The target is the DUF6848 domain-containing protein from Thermus.

Target sequence: MEREKPFYTFTHGETTFAFRRPDITQVDRFTSRMARVPLSAALDFTRELALDQEAWARATAEKPGLALTAANGILEALGFQAG

Starting nanobody (VHH), numbered sequentially rather than by an antibody scheme: QVQLQESGGGLVQAGGSLRLSCTTSGFTRGFNFISWFRQAPGEEREFVGEILVMVGYTRYADSVKGRFTISRDNAKNTFYLQMNSLKTEDTAVYYCARLSIDYDEYGLTARFDPWGQGTQVTVSS

Backbone model:
Amino acid sequence: MEREKPFYTFTHGETTFAFRRPDITQVDRFTSRMARVPLSAALDFTRELALDQEAWARATAEKPGLALTAANGILEALGFQAG
Amino acid sequence: QVQLQESGGGLVQAGGSLRLSCTTSGFTRGFNFISWFRQAPGEEREFVGEILVMVGYTRYADSVKGRFTISRDNAKNTFYLQMNSLKTEDTAVYYCARLSIDYDEYGLTARFDPWGQGTQVTVSS
Repeated sequence: MEREKPFYTFTHGETTFAFRRPDITQVDRFTSRMARVPLSAALDFTRELALDQEAWARATAEKPGLALTAANGILEALGFQAG
Repeated sequence: QVQLQESGGGLVQAGGSLRLSCTTSGFTRGFNFISWFRQAPGEEREFVGEILVMVGYTRYADSVKGRFTISRDNAKNTFYLQMNSLKTEDTAVYYCARLSIDYDEYGLTARFDPWGQGTQVTVSS
């Protein structure tokens, strides 16, 4: 079986994490929650997109802020830009 | 040190339109919103609407939904609040504020900082 091709990759320390391309529903759910529950929004978003969900869950349990960093990178890869 | 400046307030007749501007000196790392609030004399500050800068997602208070629209300038340093079908109850001082969301060594930070000085909108009957 061919390996699933990542849409976005993010390296922290020596570990590279890979993520699927989100669909519009996933992006809408993330963005609508960001003002009120930003960490949960980022965790949910990135954990459902991670190719290796167990490794990402362990990394974000230790350092939850990685979810915000990865969410930003995924959106930049979709073509969005912070100001 | 991010700075915000509102402009465009004034006197307008009920049913009229007015466009407010919020100019920012920039944004910080993480996710940023530009939010509009208003405060009438003797009232608490009331949420009006917000835009998630990165993606352009907007959300509005029920009292203004369908009448007010937030947009961003092509130069990306100015945000507008277009107010249509104005009512006398829309009379207030309008503020823009930045919500910055980030995670650092001190944990999650999610604060409205800075606030603009405010601009008066007066809707006459």

All structures and binding outcomes here are computed predictions, with no affinity measurements behind them.

## Candidate 1: F31→M

F31, in the binder's CDR1, nestles among the target's helical residues F30, M34, L68, A71, N72 and L75. What happens when a flexible methionine replaces its ring?

Result: Predicted binding is greatly reduced, and the starting design remains the running best. No reliable bound arrangement emerges. The likely reason is that a thin chain cannot fill the space of a broad, rigid ring.

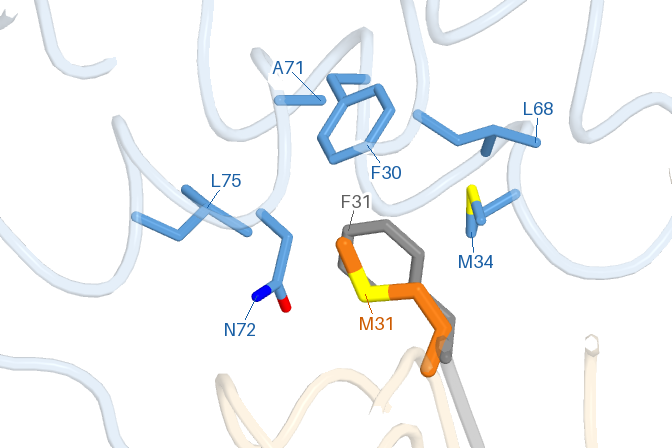
F31→M among target F30, M34, L68, A71, N72 and L75, with the old side chain gray, the new one orange and target residues blue. Dashes in these pictures mark polar contacts in a single prediction; some don't hold up in repeat predictions, and the text doesn't count them.

## Candidate 2: Y57→R

In CDR2, Y57 rests against target T31 and S32. How does a long, positively charged arginine fare here?

Result: Predicted binding is improved, and R57 enters the running best. The arginine keeps both contacts and adds a salt bridge to target D28. Gaining a charge pair without giving up packing probably accounts for the benefit.

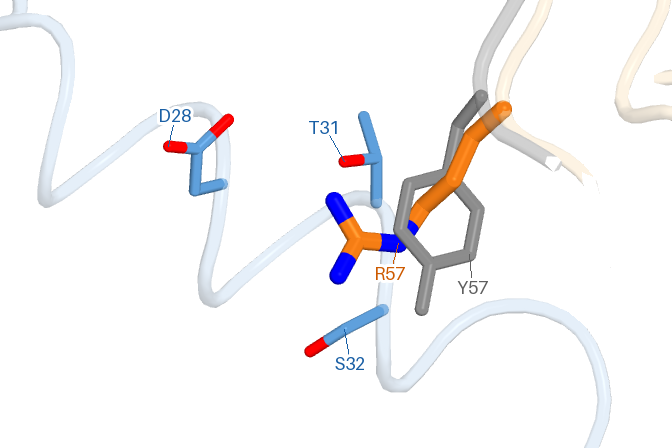
Y57→R beside target D28, T31 and S32.

## Candidate 3: I101→R

I101 in CDR3 lies against target M34 and P38. What does arginine do in this setting?

Result: Predicted binding is reduced, so I101 stays. R101 trades that packing for a hydrogen bond to the backbone of target A35. Binder Y103 moves from target L39, P64 and G65 to T69, while binder E105 gains a salt bridge with target K63. The new polar contacts apparently do not repay the lost nonpolar fit.

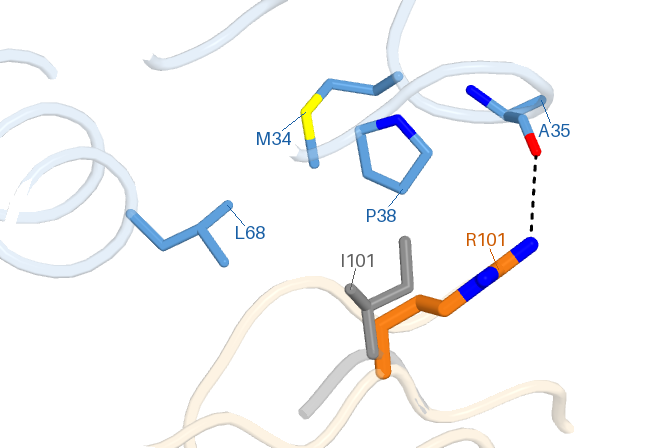
I101→R with target M34, A35, P38 and L68.

## Candidate 4: F27→M

F27 in CDR1 only grazes G83, the last residue of the target sequence. Does exchanging it for methionine matter?

Result: Predicted binding is essentially unchanged, and the edit is not kept. M27 has no lasting contact with the target, although binder R29 gains a salt bridge to target E76. Either methionine is an adequate nonpolar substitute, or the new bridge offsets a small loss.

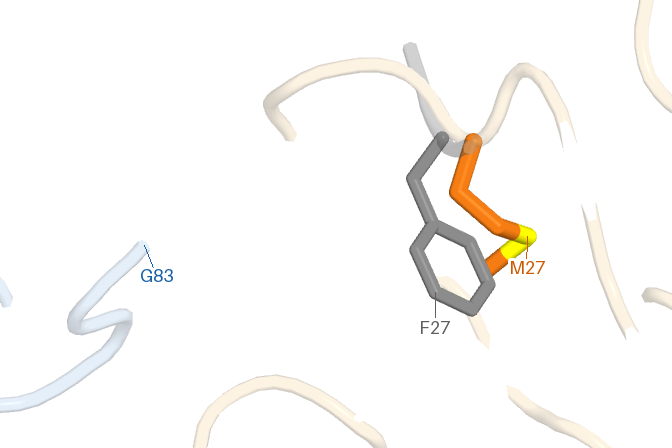
F27→M near target G83.

## Candidate 5: F31→Y

Binder F31 still sits among target F30, M34, L68, A71, N72 and L75. What follows from adding a hydroxyl to its ring?

Result: The edit improves predicted binding, and Y31 is carried forward with R57. The tyrosine contacts target F30, M34, L68 and N72, and hydrogen bonds to the backbone of L68 and N72. It probably helps by preserving aromatic packing while finding partners for its polar tip.

The surroundings adjust too. Binder V53 and R72 reach target G83, binder M54 loses target N72 and A82, and binder Y103 exchanges target L39 for T69.

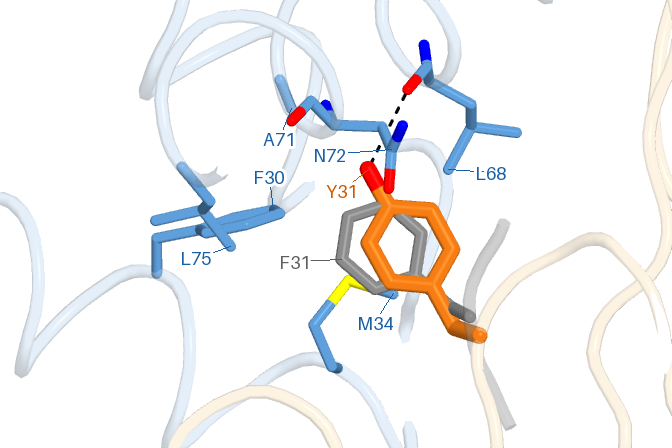
F31→Y among target F30, M34, L68, A71, N72 and L75.

## Candidate 6: V55→L

V55 in CDR2 touches target T31 and F80. How does the site respond to leucine, which is one carbon larger?

Result: Predicted binding is reduced, and valine is retained. L55 keeps both contacts and also reaches target L75, so the contacts alone do not explain the decline. The compact, branched shape of valine may suit this loop better.

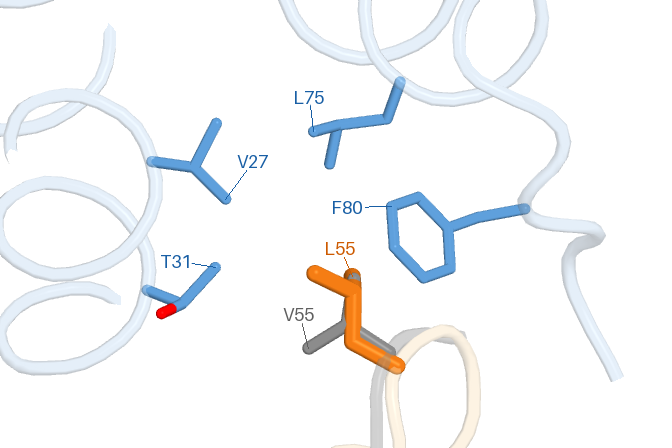
V55→L with target V27, T31, L75 and F80.

## Candidate 7: E105→Q

In the running best, E105 of CDR3 lies against target H12, K63 and L66. It forms a salt bridge with K63, and its backbone hydrogen bonds to that of target G65. What if glutamine keeps the shape but removes the charge?

Result: Predicted binding is sharply reduced, so E105 stays. Q105 holds no stable contact with the target. Binder Y106 loses target K63, binder L108 loses target L39, and binder Y103 shifts from target T69 to G65. This suggests that the charge pair positions a whole stretch of CDR3.

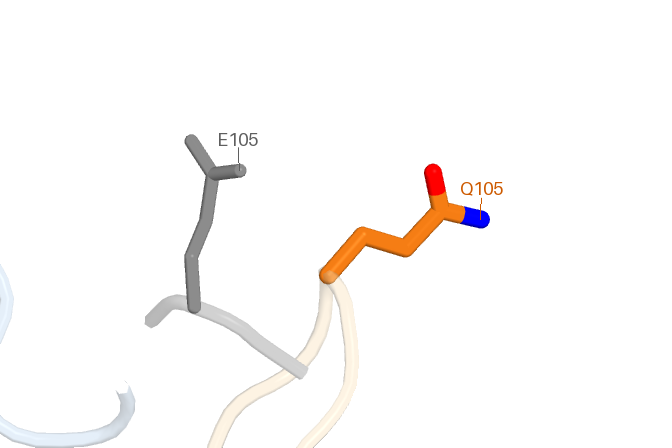
E105→Q, with the old binder laid onto the new pose.

## Candidate 8: M54→E

M54 in CDR2 is tucked against target L75, E76, F80 and Q81. What is the effect of glutamate, similar in length but negatively charged?

Result: Predicted binding is greatly reduced, and the running best keeps M54. The complex cannot be placed with confidence, so there are no new contacts to read. A carboxylate would plausibly lose water beside target L75 and F80 while also being repelled by E76.

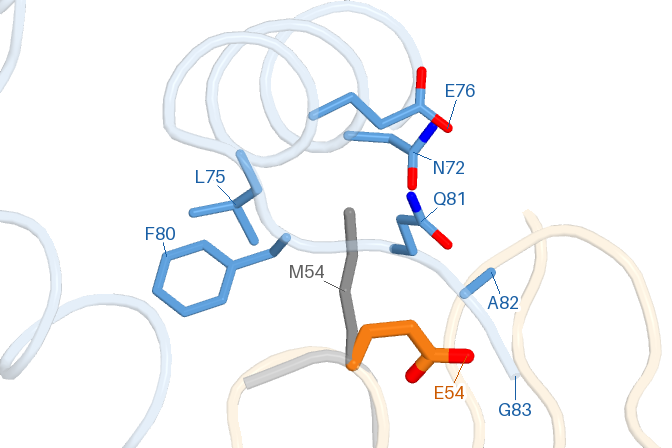
M54→E laid onto the earlier design's pose, with target N72, L75, E76, F80, Q81, A82 and G83.

## Candidate 9: L52→F

L52 in CDR2 has a single partner, target T31. What comes of putting a larger, aromatic side chain there?

Result: Predicted binding is improved, and F52 joins Y31 and R57 in the running best. The ring spans target T31 and M34. Elsewhere, binder M54 regains target A82, and binder Y31 loses target F30. The gain likely comes from covering more of the nonpolar surface around M34.

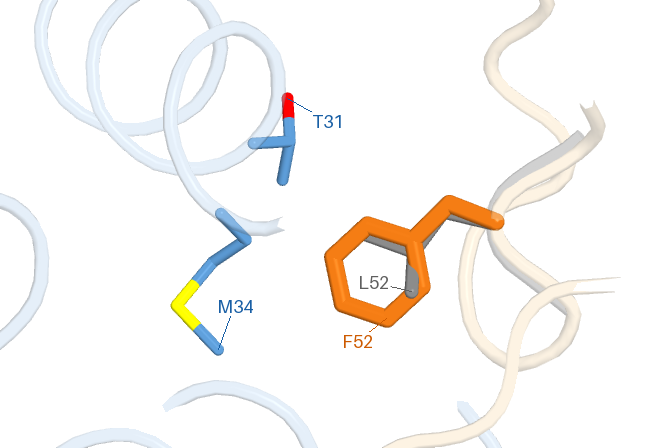
L52→F beside target T31 and M34.

## Candidate 10: Y106→D

Y106 in CDR3 leans on target K63. How does a negatively charged aspartate compare next to that lysine?

Result: Predicted binding is about the same, and Y106 remains. D106 forms a salt bridge with K63 in place of the ring's packing. The two interactions may be of similar worth, perhaps because binder E105 already pairs with this charge.

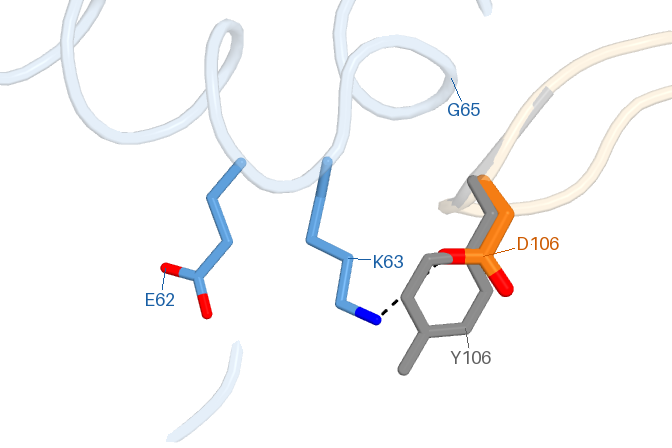
Y106→D with target E62, K63 and G65.

## Candidate 11: D104→N

D104 in CDR3 makes only glancing contact with target G65 and L66. What happens when asparagine neutralizes it?

Result: The edit leaves predicted binding effectively unchanged and is not adopted. N104 brushes the same two residues. Unlike its neighbor E105, binder D104 has no salt bridge with the target, which is probably why its charge is dispensable.

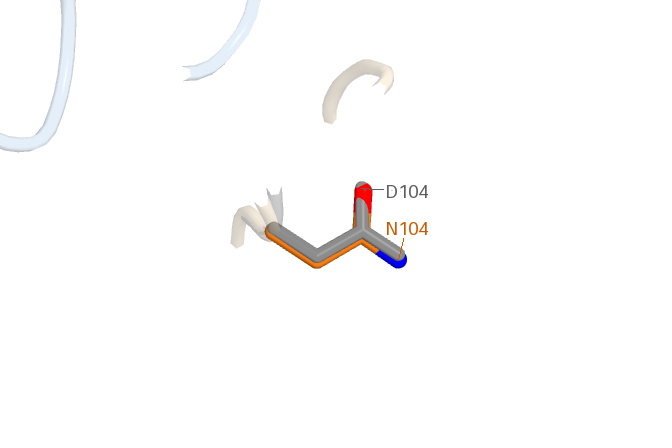
Close-up of D104→N in the binder.

## Candidate 12: F27→D

In the current running best, binder F27 rests on target G83. What does a short, acidic aspartate do in its place?

Result: Predicted binding is reduced, and F27 is kept. D27 makes no persistent target contact. Farther away, binder I101 loses target M34 and binder E105 loses target H12. Since methionine is tolerated here, the cost could lie in the added charge or in the lost nonpolar bulk.

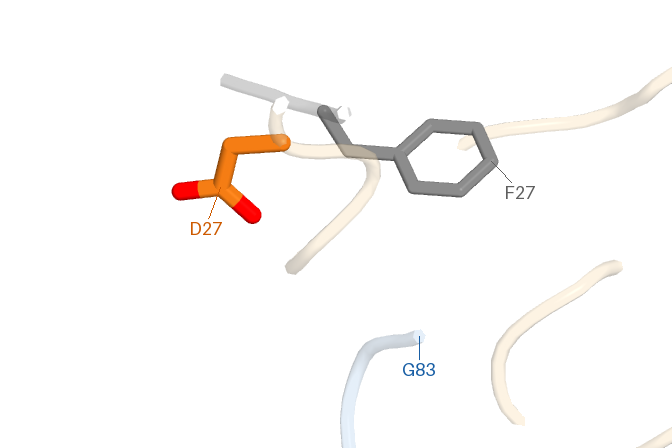
F27→D near target G83.

## Candidate 13: F27→N

Binder F27, still against target G83, now becomes asparagine, which is about the size of aspartate but neutral. Where does that leave the design?

Result: Predicted binding is reduced here too, so F27 stays. N27 likewise fails to settle on the target. Charge alone therefore seems an insufficient explanation, and the three substitutions together suggest a preference for a large nonpolar side chain.

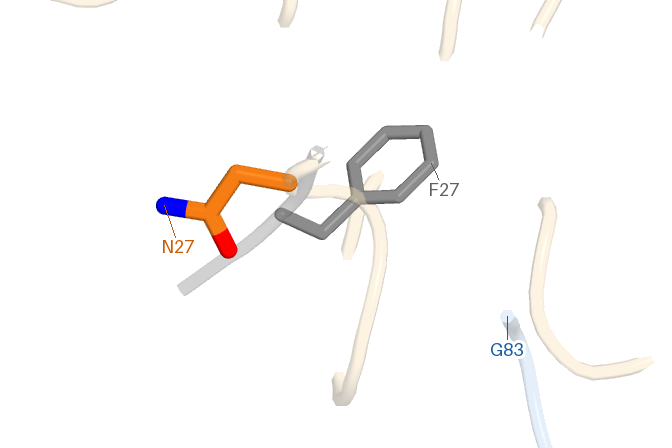
F27→N near target G83.

## Candidate 14: F33→M

F33 in CDR1 covers M34 and A35 on a target helix. How does methionine perform against this nonpolar pair?

Result: Predicted binding is strongly reduced, and the edit is dropped. M33 touches the same two residues, binder Y31 regains target F30, and binder E105 adds a backbone hydrogen bond with target L66. These contacts do not account for the loss. The rigid ring may fit more closely or help brace the neighboring binder loops.

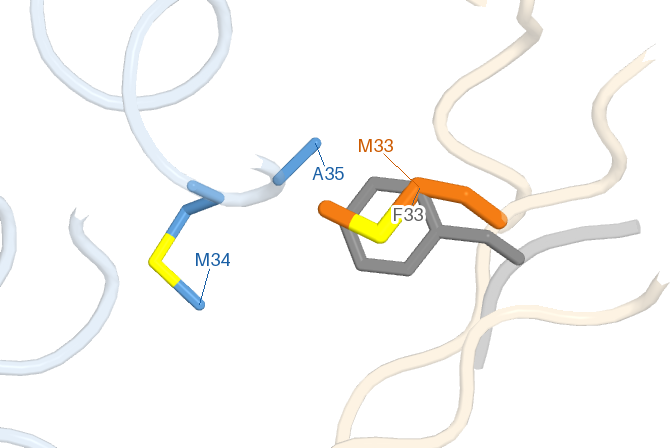
F33→M beside target M34 and A35.

## Candidate 15: Y106→N

Binder Y106 lies along target K63. What happens with asparagine, a small, neutral amide?

Result: Predicted binding is greatly reduced, leaving Y106 in place. N106 has no consistent target partner. Binder E105 also loses its packing against target H12 and K63, and binder Y103 moves from target T69 to G65. Asparagine appears to unsettle the surrounding loop in a way that aspartate does not.

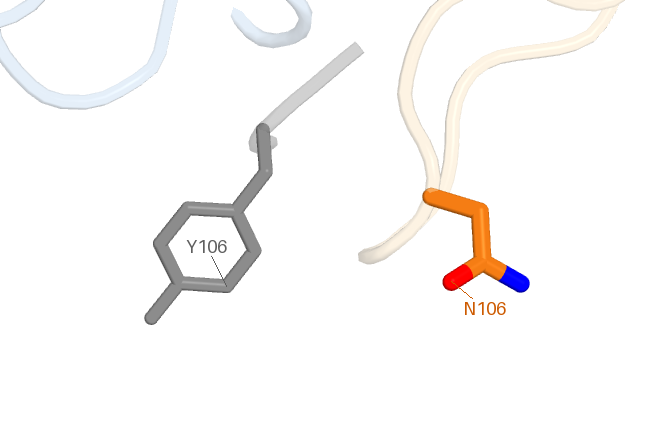
Y106→N, with the old binder laid onto the new pose.

## Candidate 16: V55→Y

Binder V55 now contacts target T31, L75 and F80. What does tyrosine bring, with its large ring and hydroxyl?

Result: Predicted binding is reduced, and V55 is retained. Y55 keeps target T31 and F80, exchanges L75 for V27, and hydrogen bonds to D28. As with leucine, extra contacts bring no benefit. Both larger residues fare worse, which suggests that the loop sits best with a small side chain here.

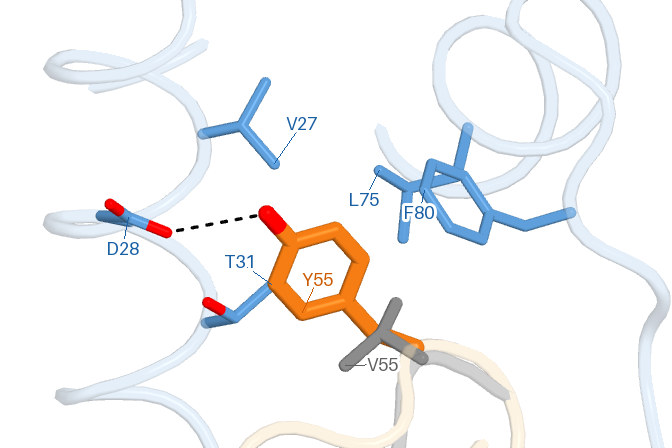
V55→Y with target V27, D28, T31, L75 and F80.

## Candidate 17: Y106→T

Binder Y106, whose partner is target K63, is next replaced by threonine. How does this short, branched, polar residue fare?

Result: Predicted binding is roughly unchanged, and the running best keeps tyrosine. T106 only skims target P64 and G65, so direct contact from this position to K63 seems optional. Aspartate and threonine both leave the neighbors' contacts intact, whereas asparagine disturbs them. What matters may be the loop shape that each residue supports.

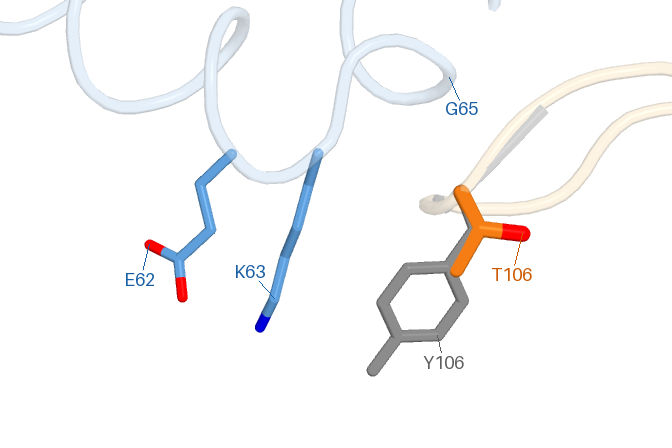
Y106→T with target E62, K63 and G65.

## Candidate 18: L108→V

L108 in CDR3 meets a nonpolar patch made of target P38, L39 and L68. Does shortening it to valine make a difference?

Result: Predicted binding is essentially unchanged, and L108 stays. V108 keeps P38 and L68 but no longer reaches L39. A smaller hydrophobic side chain apparently supplies most of the useful packing.

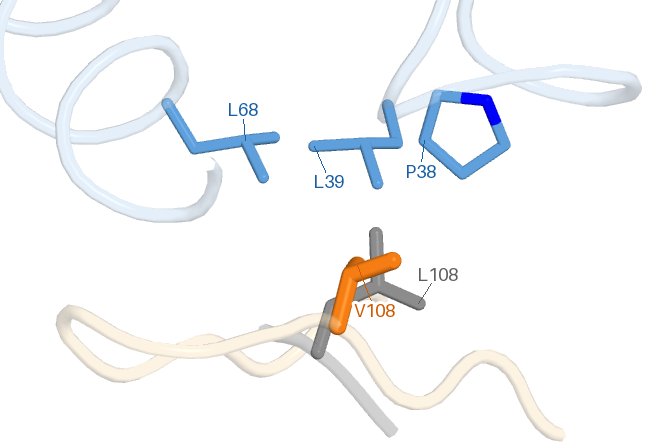
L108→V beside target P38, L39 and L68.

## Candidate 19: M54→S

Binder M54 stretches across target L75, E76, F80, Q81 and A82. What follows when it becomes a small, uncharged serine?

Result: Predicted binding is reduced, so methionine is kept. S54 makes only faint contact with F80, Q81 and A82. Serine probably leaves this surface uncovered, and the larger loss with glutamate is consistent with an additional penalty for negative charge.

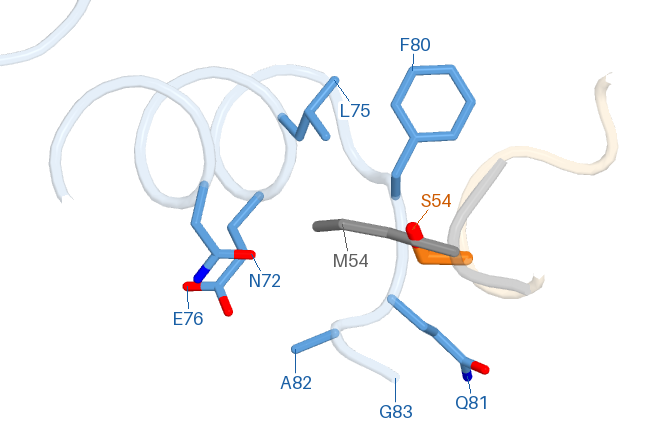
M54→S with target N72, L75, E76, F80, Q81, A82 and G83.

## The overall best design

The best design is candidate 9, which carries F31→Y, L52→F and Y57→R. Its predicted binding is greatly improved over the start, and its interface is modelled with confidence.

Final sequence: QVQLQESGGGLVQAGGSLRLSCTTSGFTRGYNFISWFRQAPGEEREFVGEIFVMVGRTRYADSVKGRFTISRDNAKNTFYLQMNSLKTEDTAVYYCARLSIDYDEYGLTARFDPWGQGTQVTVSS

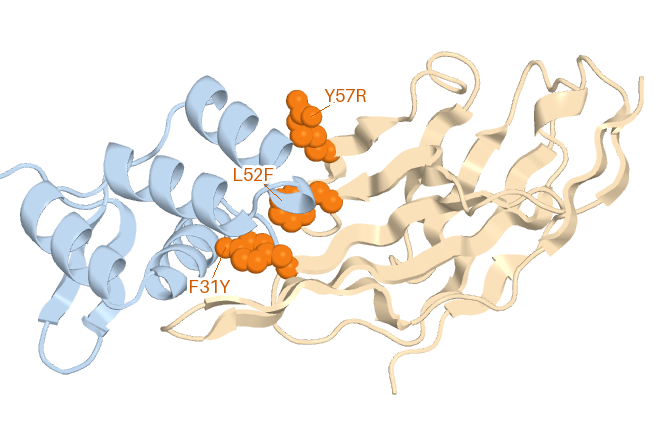
The whole final complex, with the target pale blue, the binder pale orange and the side chains that differ from the start as orange spheres.

## What this target wants from a binder

The predictions favor aromatic rings around target M34. Tyrosine at binder position 31 combines packing with hydrogen bonds to the target backbone, while phenylalanines at 33 and 52 cover the adjoining helical surface. Nonpolar side chains are also preferred nearby: a long methionine at 54 and a compact valine at 55 against target L75 and F80, and isoleucine at 101 against target M34 and P38. Binder position 27 does best with something large and nonpolar, and 108 accepts either leucine or valine.

Charge is favored where it has a specific partner, as with binder R57 opposite target D28 and binder E105 opposite target K63. Binder position 104 can lose its charge, and 106 accepts tyrosine, aspartate or threonine.

The predictions weigh most heavily against methionine at binder positions 31 and 33, glutamate at 54, glutamine at 105 and asparagine at 106. They also disfavor enlarging 55, placing arginine at 101, and using small polar residues at 27 or 54. An added contact is most promising when it preserves the fit that is already there.